The target is an Ig-like C2-type domain of human neurofascin: PTITKQSAKDHIVDPRDNILIECEAKGNPAPSFHWTRNSRFFNIAKDPRVSMRRRSGTLVIDFRSGGRPEEYEGEYQCFARNKFGTALSNRIRLQVS

The starting design is a 94-residue minibinder: PYSVMNEVPGKARDIKAVRVTSLITGKVHEFPISEVRADQPPVPLGGGLSADVVPRPDDDDPDPANQSFFVFIDADDEDDVEKAKIEVIYVNDN

The predicted pose of the binder on its target:
């Protein structure tokens, strides 16, 4: 697969907004997506604030039910993967303004 | 298909290979760390399982001896993603 869109390496977000961390990729077959945070597997299924967009690696972190965006600061990396290989995003440093 | 990602403990200078055994078929594949690439296809282990070792990119550290790795286990059935044994073979194992 090939990464076609990703957030900037220095990704600065407004603390009043939900967090968007972009990762899009093309591939045939369509790739699956995985994330690390601070070089460790980021298990989005266990965090109700975090979702991944359909057919995408883009993460949305929603604070409407509470929480603080500063909890999610860190270094993120996206892995887009299919039967032909794995494409990796740049390391994306998320900081709250 | 279903996939899990596991960290490989250690750095390239300390690792000889990563060995993955399917607990479904008993098939074993050994990934020599010197041959690991991100764009290589996963290796089938039969029974709908496959595995791959990929380098963790590290823009801040140019020394390849400090390279870290992940192991992916892929499965056709969600319950099968944990049916693989992962062993790390270190350079200094006697």

The site lies mostly on the target's strands, where Phe79 and Leu88 offer hydrophobic surface among His34, Thr36, Gln77, Arg81 and Thr86. Target loops add Ser39, Phe41 and Arg91. Every structure and effect on binding here comes from computation, not experiment. Each step modifies the parent, meaning the best design so far.

## Step 1: Ala38→Asn, Pro57→Lys, Ser68→Asp

Two binder loop positions and one in strand 6 change. Their original contacts are unknown, since the starting design cannot be placed reliably. My read is a large gain in predicted affinity, and this variant becomes the parent.

Asn38 forms a backbone-to-backbone hydrogen bond with target Thr86, while Lys57 grazes target Gln77 and Leu88, and Asp68 grazes target Ser39. No single replacement can take the credit.

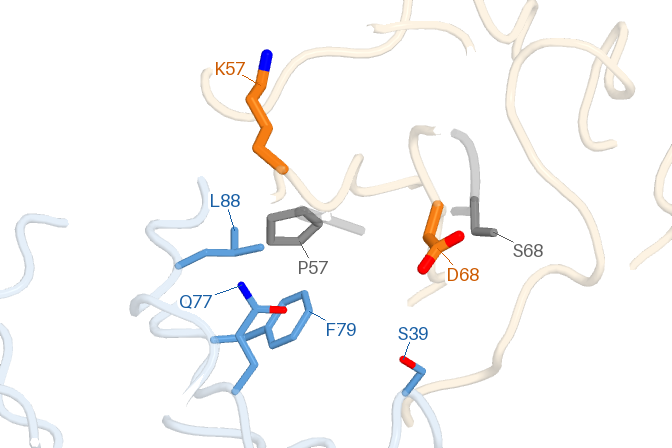
Pro57→Lys and Ser68→Asp (old side chains gray, new orange) with target Ser39, Gln77, Phe79 and Leu88 (blue). In every panel, a dashed line is a polar contact in that particular model; the description keeps to bonds found in a majority of the models.

## Step 2: Arg56→Leu, Asp58→Gln, Phe72→Lys

Binder Arg56, in strand 5, hydrogen-bonds to target Ser39 and Gln77, and loop residue Asp58 salt-bridges target Arg91. Phe72, in strand 6, rests against target His34, Phe79 and Arg81. Predicted binding seems far weaker than the parent's.

No reliable complex emerges. Removing polar and aromatic contacts together probably costs too much.

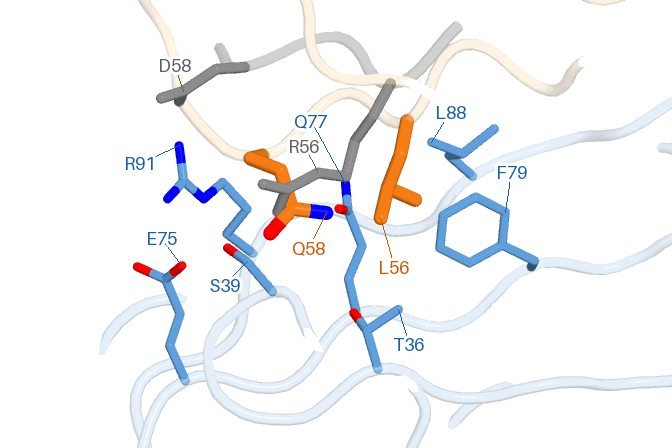
Arg56→Leu and Asp58→Gln overlaid on the parent's pose, near target Ser39, Gln77 and Arg91.

## Step 3: Phe72→Met

This time only the binder ring against target His34, Phe79 and Arg81 is replaced. The computed verdict on binding: greatly worsened.

Methionine still reaches His34 and Arg81 but loses Phe79, suggesting that a flexible chain cannot cover this patch as a broad ring does.

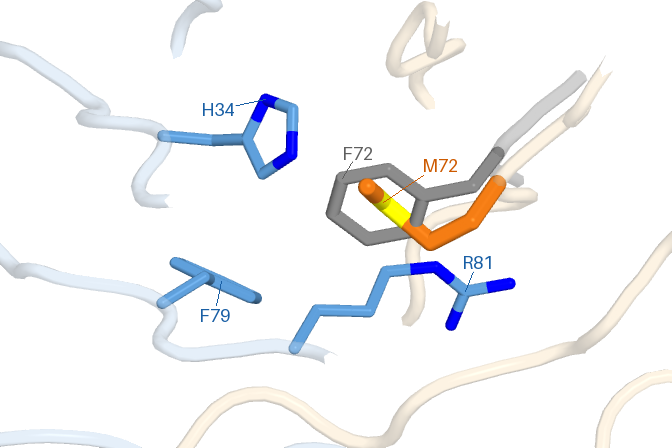
Phe72→Met with target His34, Phe79 and Arg81.

## Step 4: Gln40→Met, Asp58→Phe, Asp60→Met

In the binder's loops, Gln40 skims target Phe84 and Gly85, while Asp58 and Asp60 salt-bridge target Arg91 and Lys9, respectively. The variant is expected to bind worse.

Met40 remains peripheral, and neither Phe58 nor Met60 finds a lasting contact. Acids probably suit these basic neighbors better than hydrophobic groups do.

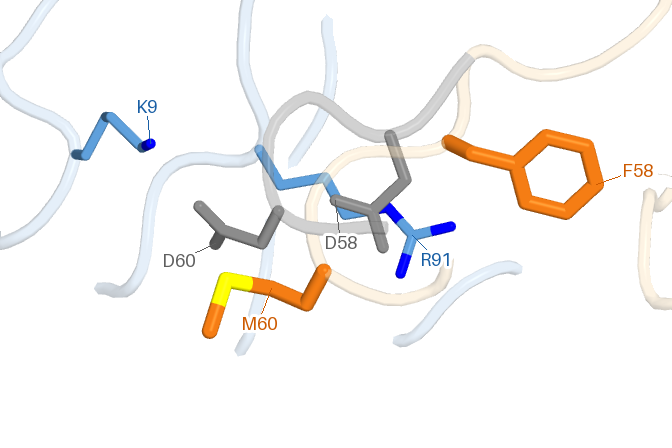
Asp58→Phe and Asp60→Met with target Lys9 and Arg91.

## Step 5: Asn38→Phe

Binder Asn38 holds target Thr86 through its backbone. I read this replacement as a large loss in predicted affinity.

Phenylalanine keeps that bond and reaches target Leu88, but binder Arg56 loses its hold on target Phe79 and its hydrogen bond to Gln77. The added bulk may disturb neighboring contacts.

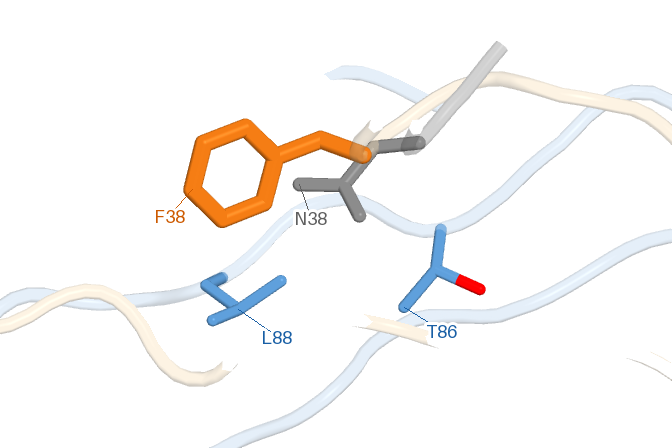
Asn38→Phe with target Thr86 and Leu88.

## Step 6: Met5→Gln

Met5, in the binder's first strand, lies against target Thr36, Phe41 and Phe79. Modelled binding strength falls far below the parent's.

The variant has no dependable placement. Glutamine is similar in length to methionine, so the likely problem is a polar amide on a largely aromatic surface.

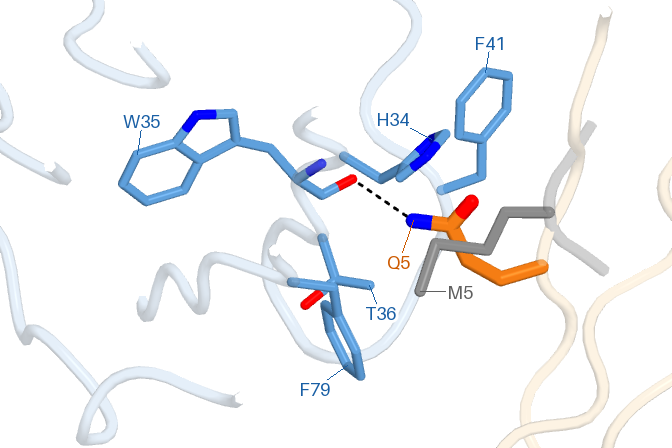
Met5→Gln with target Thr36, Phe41 and Phe79.

## Step 7: Met5→Ile

The same methionine, over target Thr36, Phe41 and Phe79, gives way to a branched side chain. The computed verdict: greatly improved binding, so Ile5 is carried forward.

Isoleucine keeps Thr36 and Phe41 and trades Phe79 for target His34. Binder Val4 now meets target Phe41, and binder Asp68 salt-bridges target Arg91. Isoleucine is hydrophobic and favors strands, which may help seat this segment.

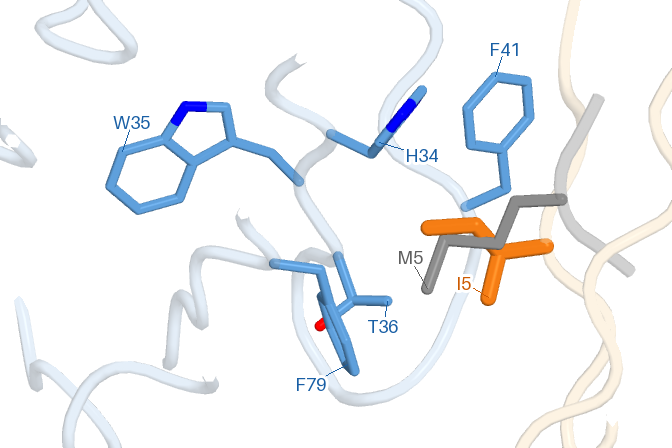
Met5→Ile with target His34, Thr36, Phe41 and Phe79.

## Step 8: Leu49→Phe

Binder Leu49, in strand 5, has no persistent contact with the target. The variant is predicted to bind about equally, and the parent stays.

Phenylalanine finds no partner either, probably because this position lies outside the interface.

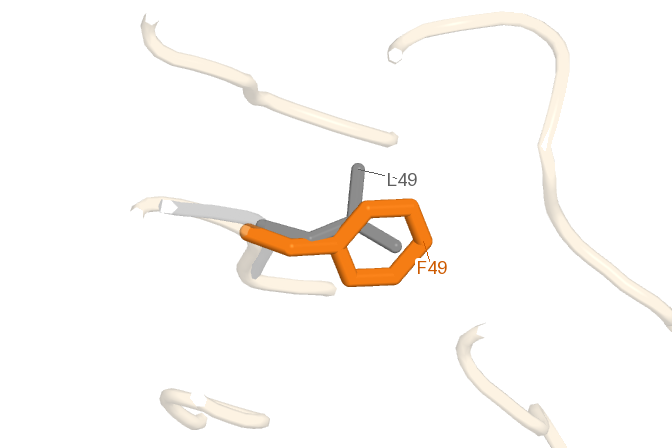
Leu49→Phe, with no target residue near enough to draw.

## Step 9: Lys57→Pro

Binder Lys57, now just brushing target Arg91, returns to its original identity. My read is a gain in predicted affinity, making this the new parent.

The Pro57 backbone hydrogen-bonds to Arg91, and binder Asp59 takes over the Arg91 salt bridge from Asp68. Proline may shape the loop favorably while removing a positive charge near the arginine. A successful group of replacements, like that in step 1, can include one worth undoing.

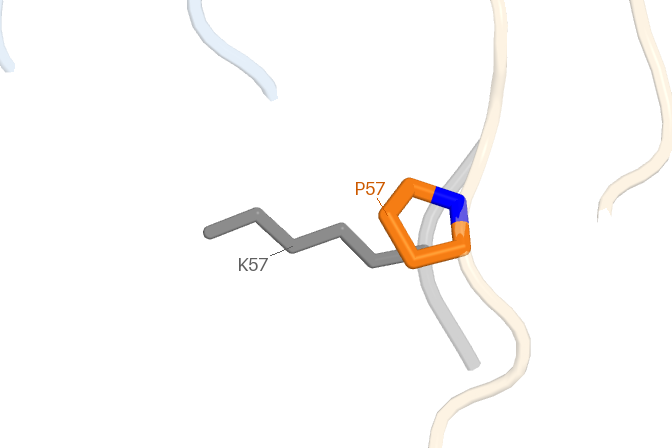
Lys57→Pro, shown without target residues.

## Step 10: Val4→Gly, Ile5→Pro, Asn38→Pro

Binder Val4 and Ile5 together cover target His34, Thr36 and Phe41, and Asn38 bonds to target Thr86. Predicted binding seems much weaker than the parent's.

Gly4 makes only glancing contact, Pro5 trades His34 for target Phe79, and Pro38 keeps the backbone bond. Glycine and proline both favor strands poorly, which may contribute.

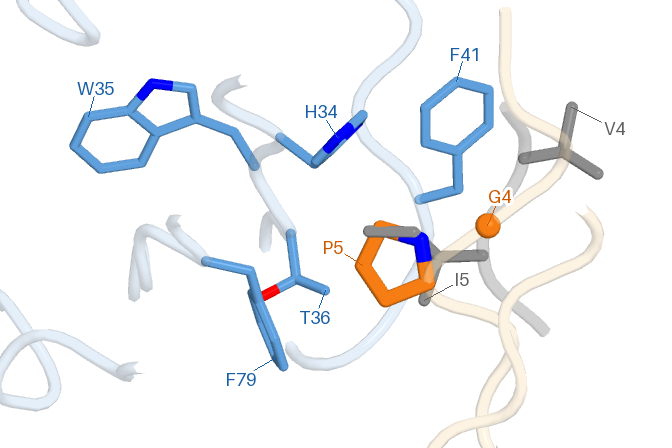
Ile5→Pro and Val4→Gly with target His34, Thr36, Phe41 and Phe79.

## Step 11: Ser3→Pro, Val4→Leu, Ile5→Phe

In strand 1, binder Ser3 skims target His34, Phe41 and Arg81, beside the hydrophobic contacts of Val4 and Ile5. The computed verdict on binding: much worsened.

Pro3 meets His34 and Phe5 covers target Thr36, Phe41 and Phe79, but Leu4 disengages and binder Val54 loses its packing. The larger residues may prevent a close fit.

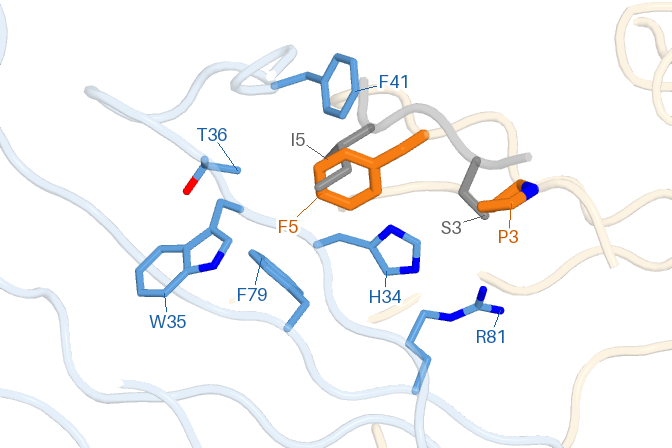
Ile5→Phe and Ser3→Pro with target His34, Thr36, Phe41 and Phe79.

## Step 12: Pro41→Ile, Val54→Ile, Phe70→Arg

Binder loop residue Pro41 grazes target Lys83. Val54 (strand 5) contacts target Phe79 and Thr86, and Phe70 (strand 6) contacts target Thr36, Ser39 and Phe79. The variant is expected to bind far worse.

Its position on the target becomes uncertain. Burying a charge beside Phe79 is a plausible cause, though not an isolated one.

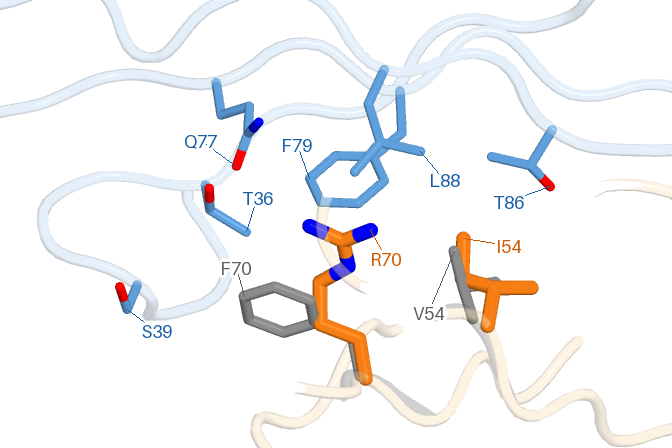
Phe70→Arg and Val54→Ile overlaid on the parent's pose, near target Thr36, Phe79 and Thr86.

## Step 13: Ser3→Tyr, Phe70→Asn, Phe72→Leu

Both binder rings on target Phe79 change, along with the lightly engaged Ser3. I read a large loss in predicted affinity.

The binder shifts. Tyr3 lies against target His34, Phe41 and Phe79, Asn70 moves to target Leu88, and Leu72 keeps only Phe79. The new ring apparently cannot compensate for those removed.

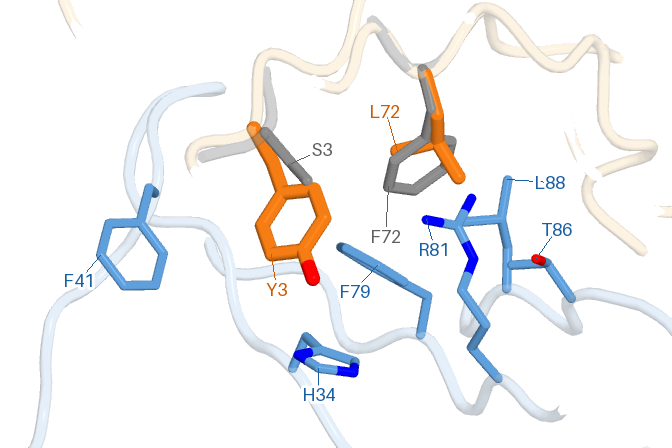
Ser3→Tyr and Phe72→Leu, with the parent overlaid on the new pose, near target His34, Phe41 and Phe79.

## Step 14: Asn38→Gln, Asp52→Trp, Asp58→Ser

Binder Asn38 bonds to target Thr86, Asp52 (strand 5) brushes target Arg81 and Thr86, and Asp58 now only skims target Arg91. Modelled binding strength is far below the parent's.

The new residues make much the same contacts, while binder Phe70 loses target Thr36. These small differences do not explain so large a drop.

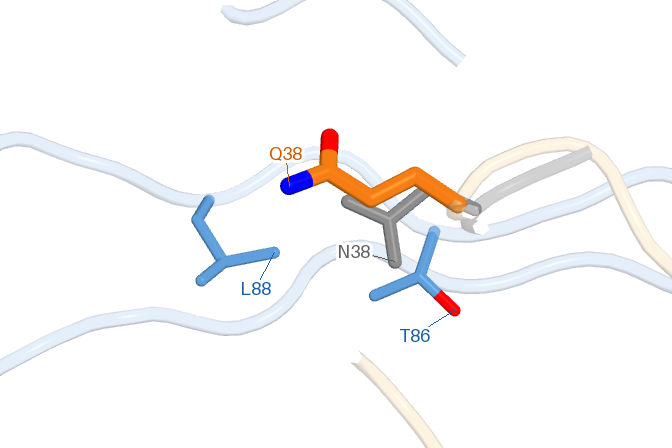
Asn38→Gln with target Thr86 and Leu88.

## Step 15: Arg56→Glu

Binder Arg56 hydrogen-bonds to target Ser39 and Gln77 and lies against target Leu88 and the like-charged Arg91. The computed verdict on binding: greatly worsened.

Glutamate keeps Gln77 and Leu88 and salt-bridges Arg91, but loses Ser39. Binder Pro57 also loses its bond to Arg91, and Val54 leaves target Phe79. Arginine's reach and hydrogen bonding seem to outweigh charge matching here.

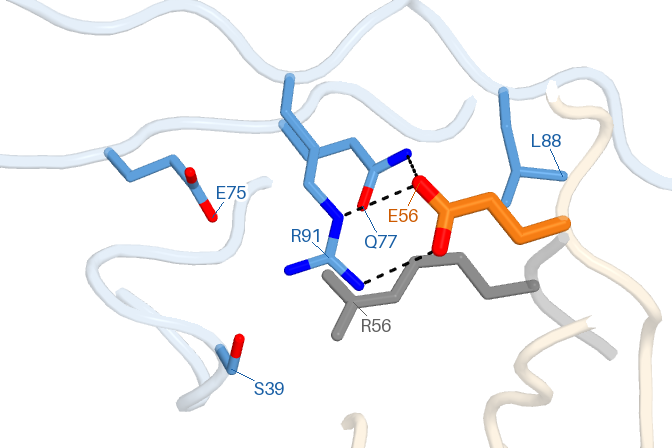
Arg56→Glu with target Ser39, Gln77, Leu88 and Arg91.

## Step 16: Asp39→Val

Binder loop residue Asp39 lightly contacts target Phe84 and Gly85. The variant is predicted to bind worse.

Valine is equally peripheral, but neighboring Asn38 loses its backbone bond to target Thr86, perhaps because the loop changes shape.

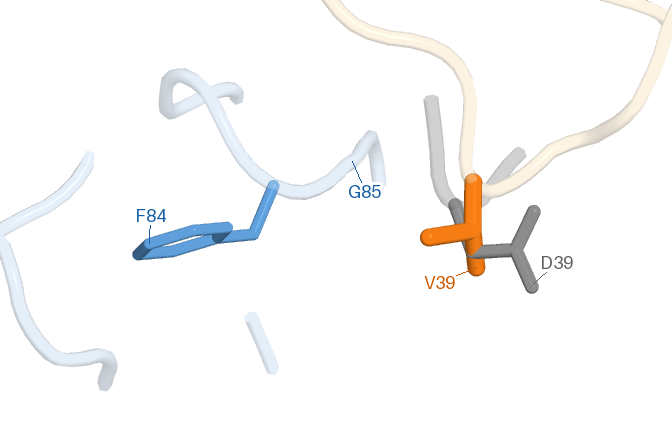
Asp39→Val with target Phe84 and Gly85.

## Step 17: Asp52→Tyr

Binder Asp52 sits at the edge of target Arg81 and Thr86. My read is a loss in predicted affinity.

Tyrosine settles against Arg81, but this may not repay the loss of a negative charge near the arginine.

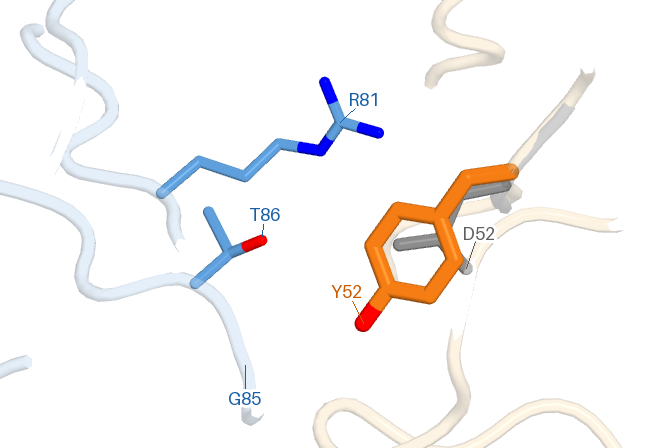
Asp52→Tyr with target Arg81, Gly85 and Thr86.

## What this target wants

The best design, from step 9, is: PYSVINEVPGKARDIKAVRVTSLITGKVHEFPISEVRNDQPPVPLGGGLSADVVPRPDDDDPDPANQDFFVFIDADDEDDVEKAKIEVIYVNDN

It carries Met5→Ile, Ala38→Asn and Ser68→Asp. Its interface is confidently modelled, and its predicted binding is far better than the starting design's.

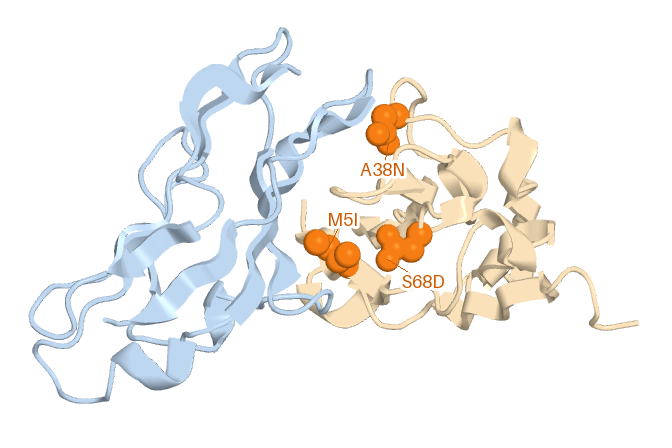
The final complex, with the target pale blue, the binder pale orange and side chains that differ from the start as orange spheres.

The predictions favor a hydrophobic center. Binder Val4 and Ile5 cover the patch around target Phe41, while binder Val54, Phe70 and Phe72 surround target Phe79. Single replacements support isoleucine at position 5 and an aromatic ring at 72; the evidence for 4, 54 and 70 comes from combined changes.

Around that center, they favor binder Arg56 reaching target Ser39 and Gln77, and loops that present the backbones of Asn38 and Pro57 to target Thr86 and Arg91. Acids complement the basic rim, with binder Asp59 pairing with target Arg91 and binder Asp74 with target Arg81.

They disfavor a polar residue at binder position 5, a bulky ring at 38, charge reversal at 56, and hydrophobic or aromatic substitutes for the peripheral aspartates. In these models, a new contact often fails to pay for the ones it disturbs.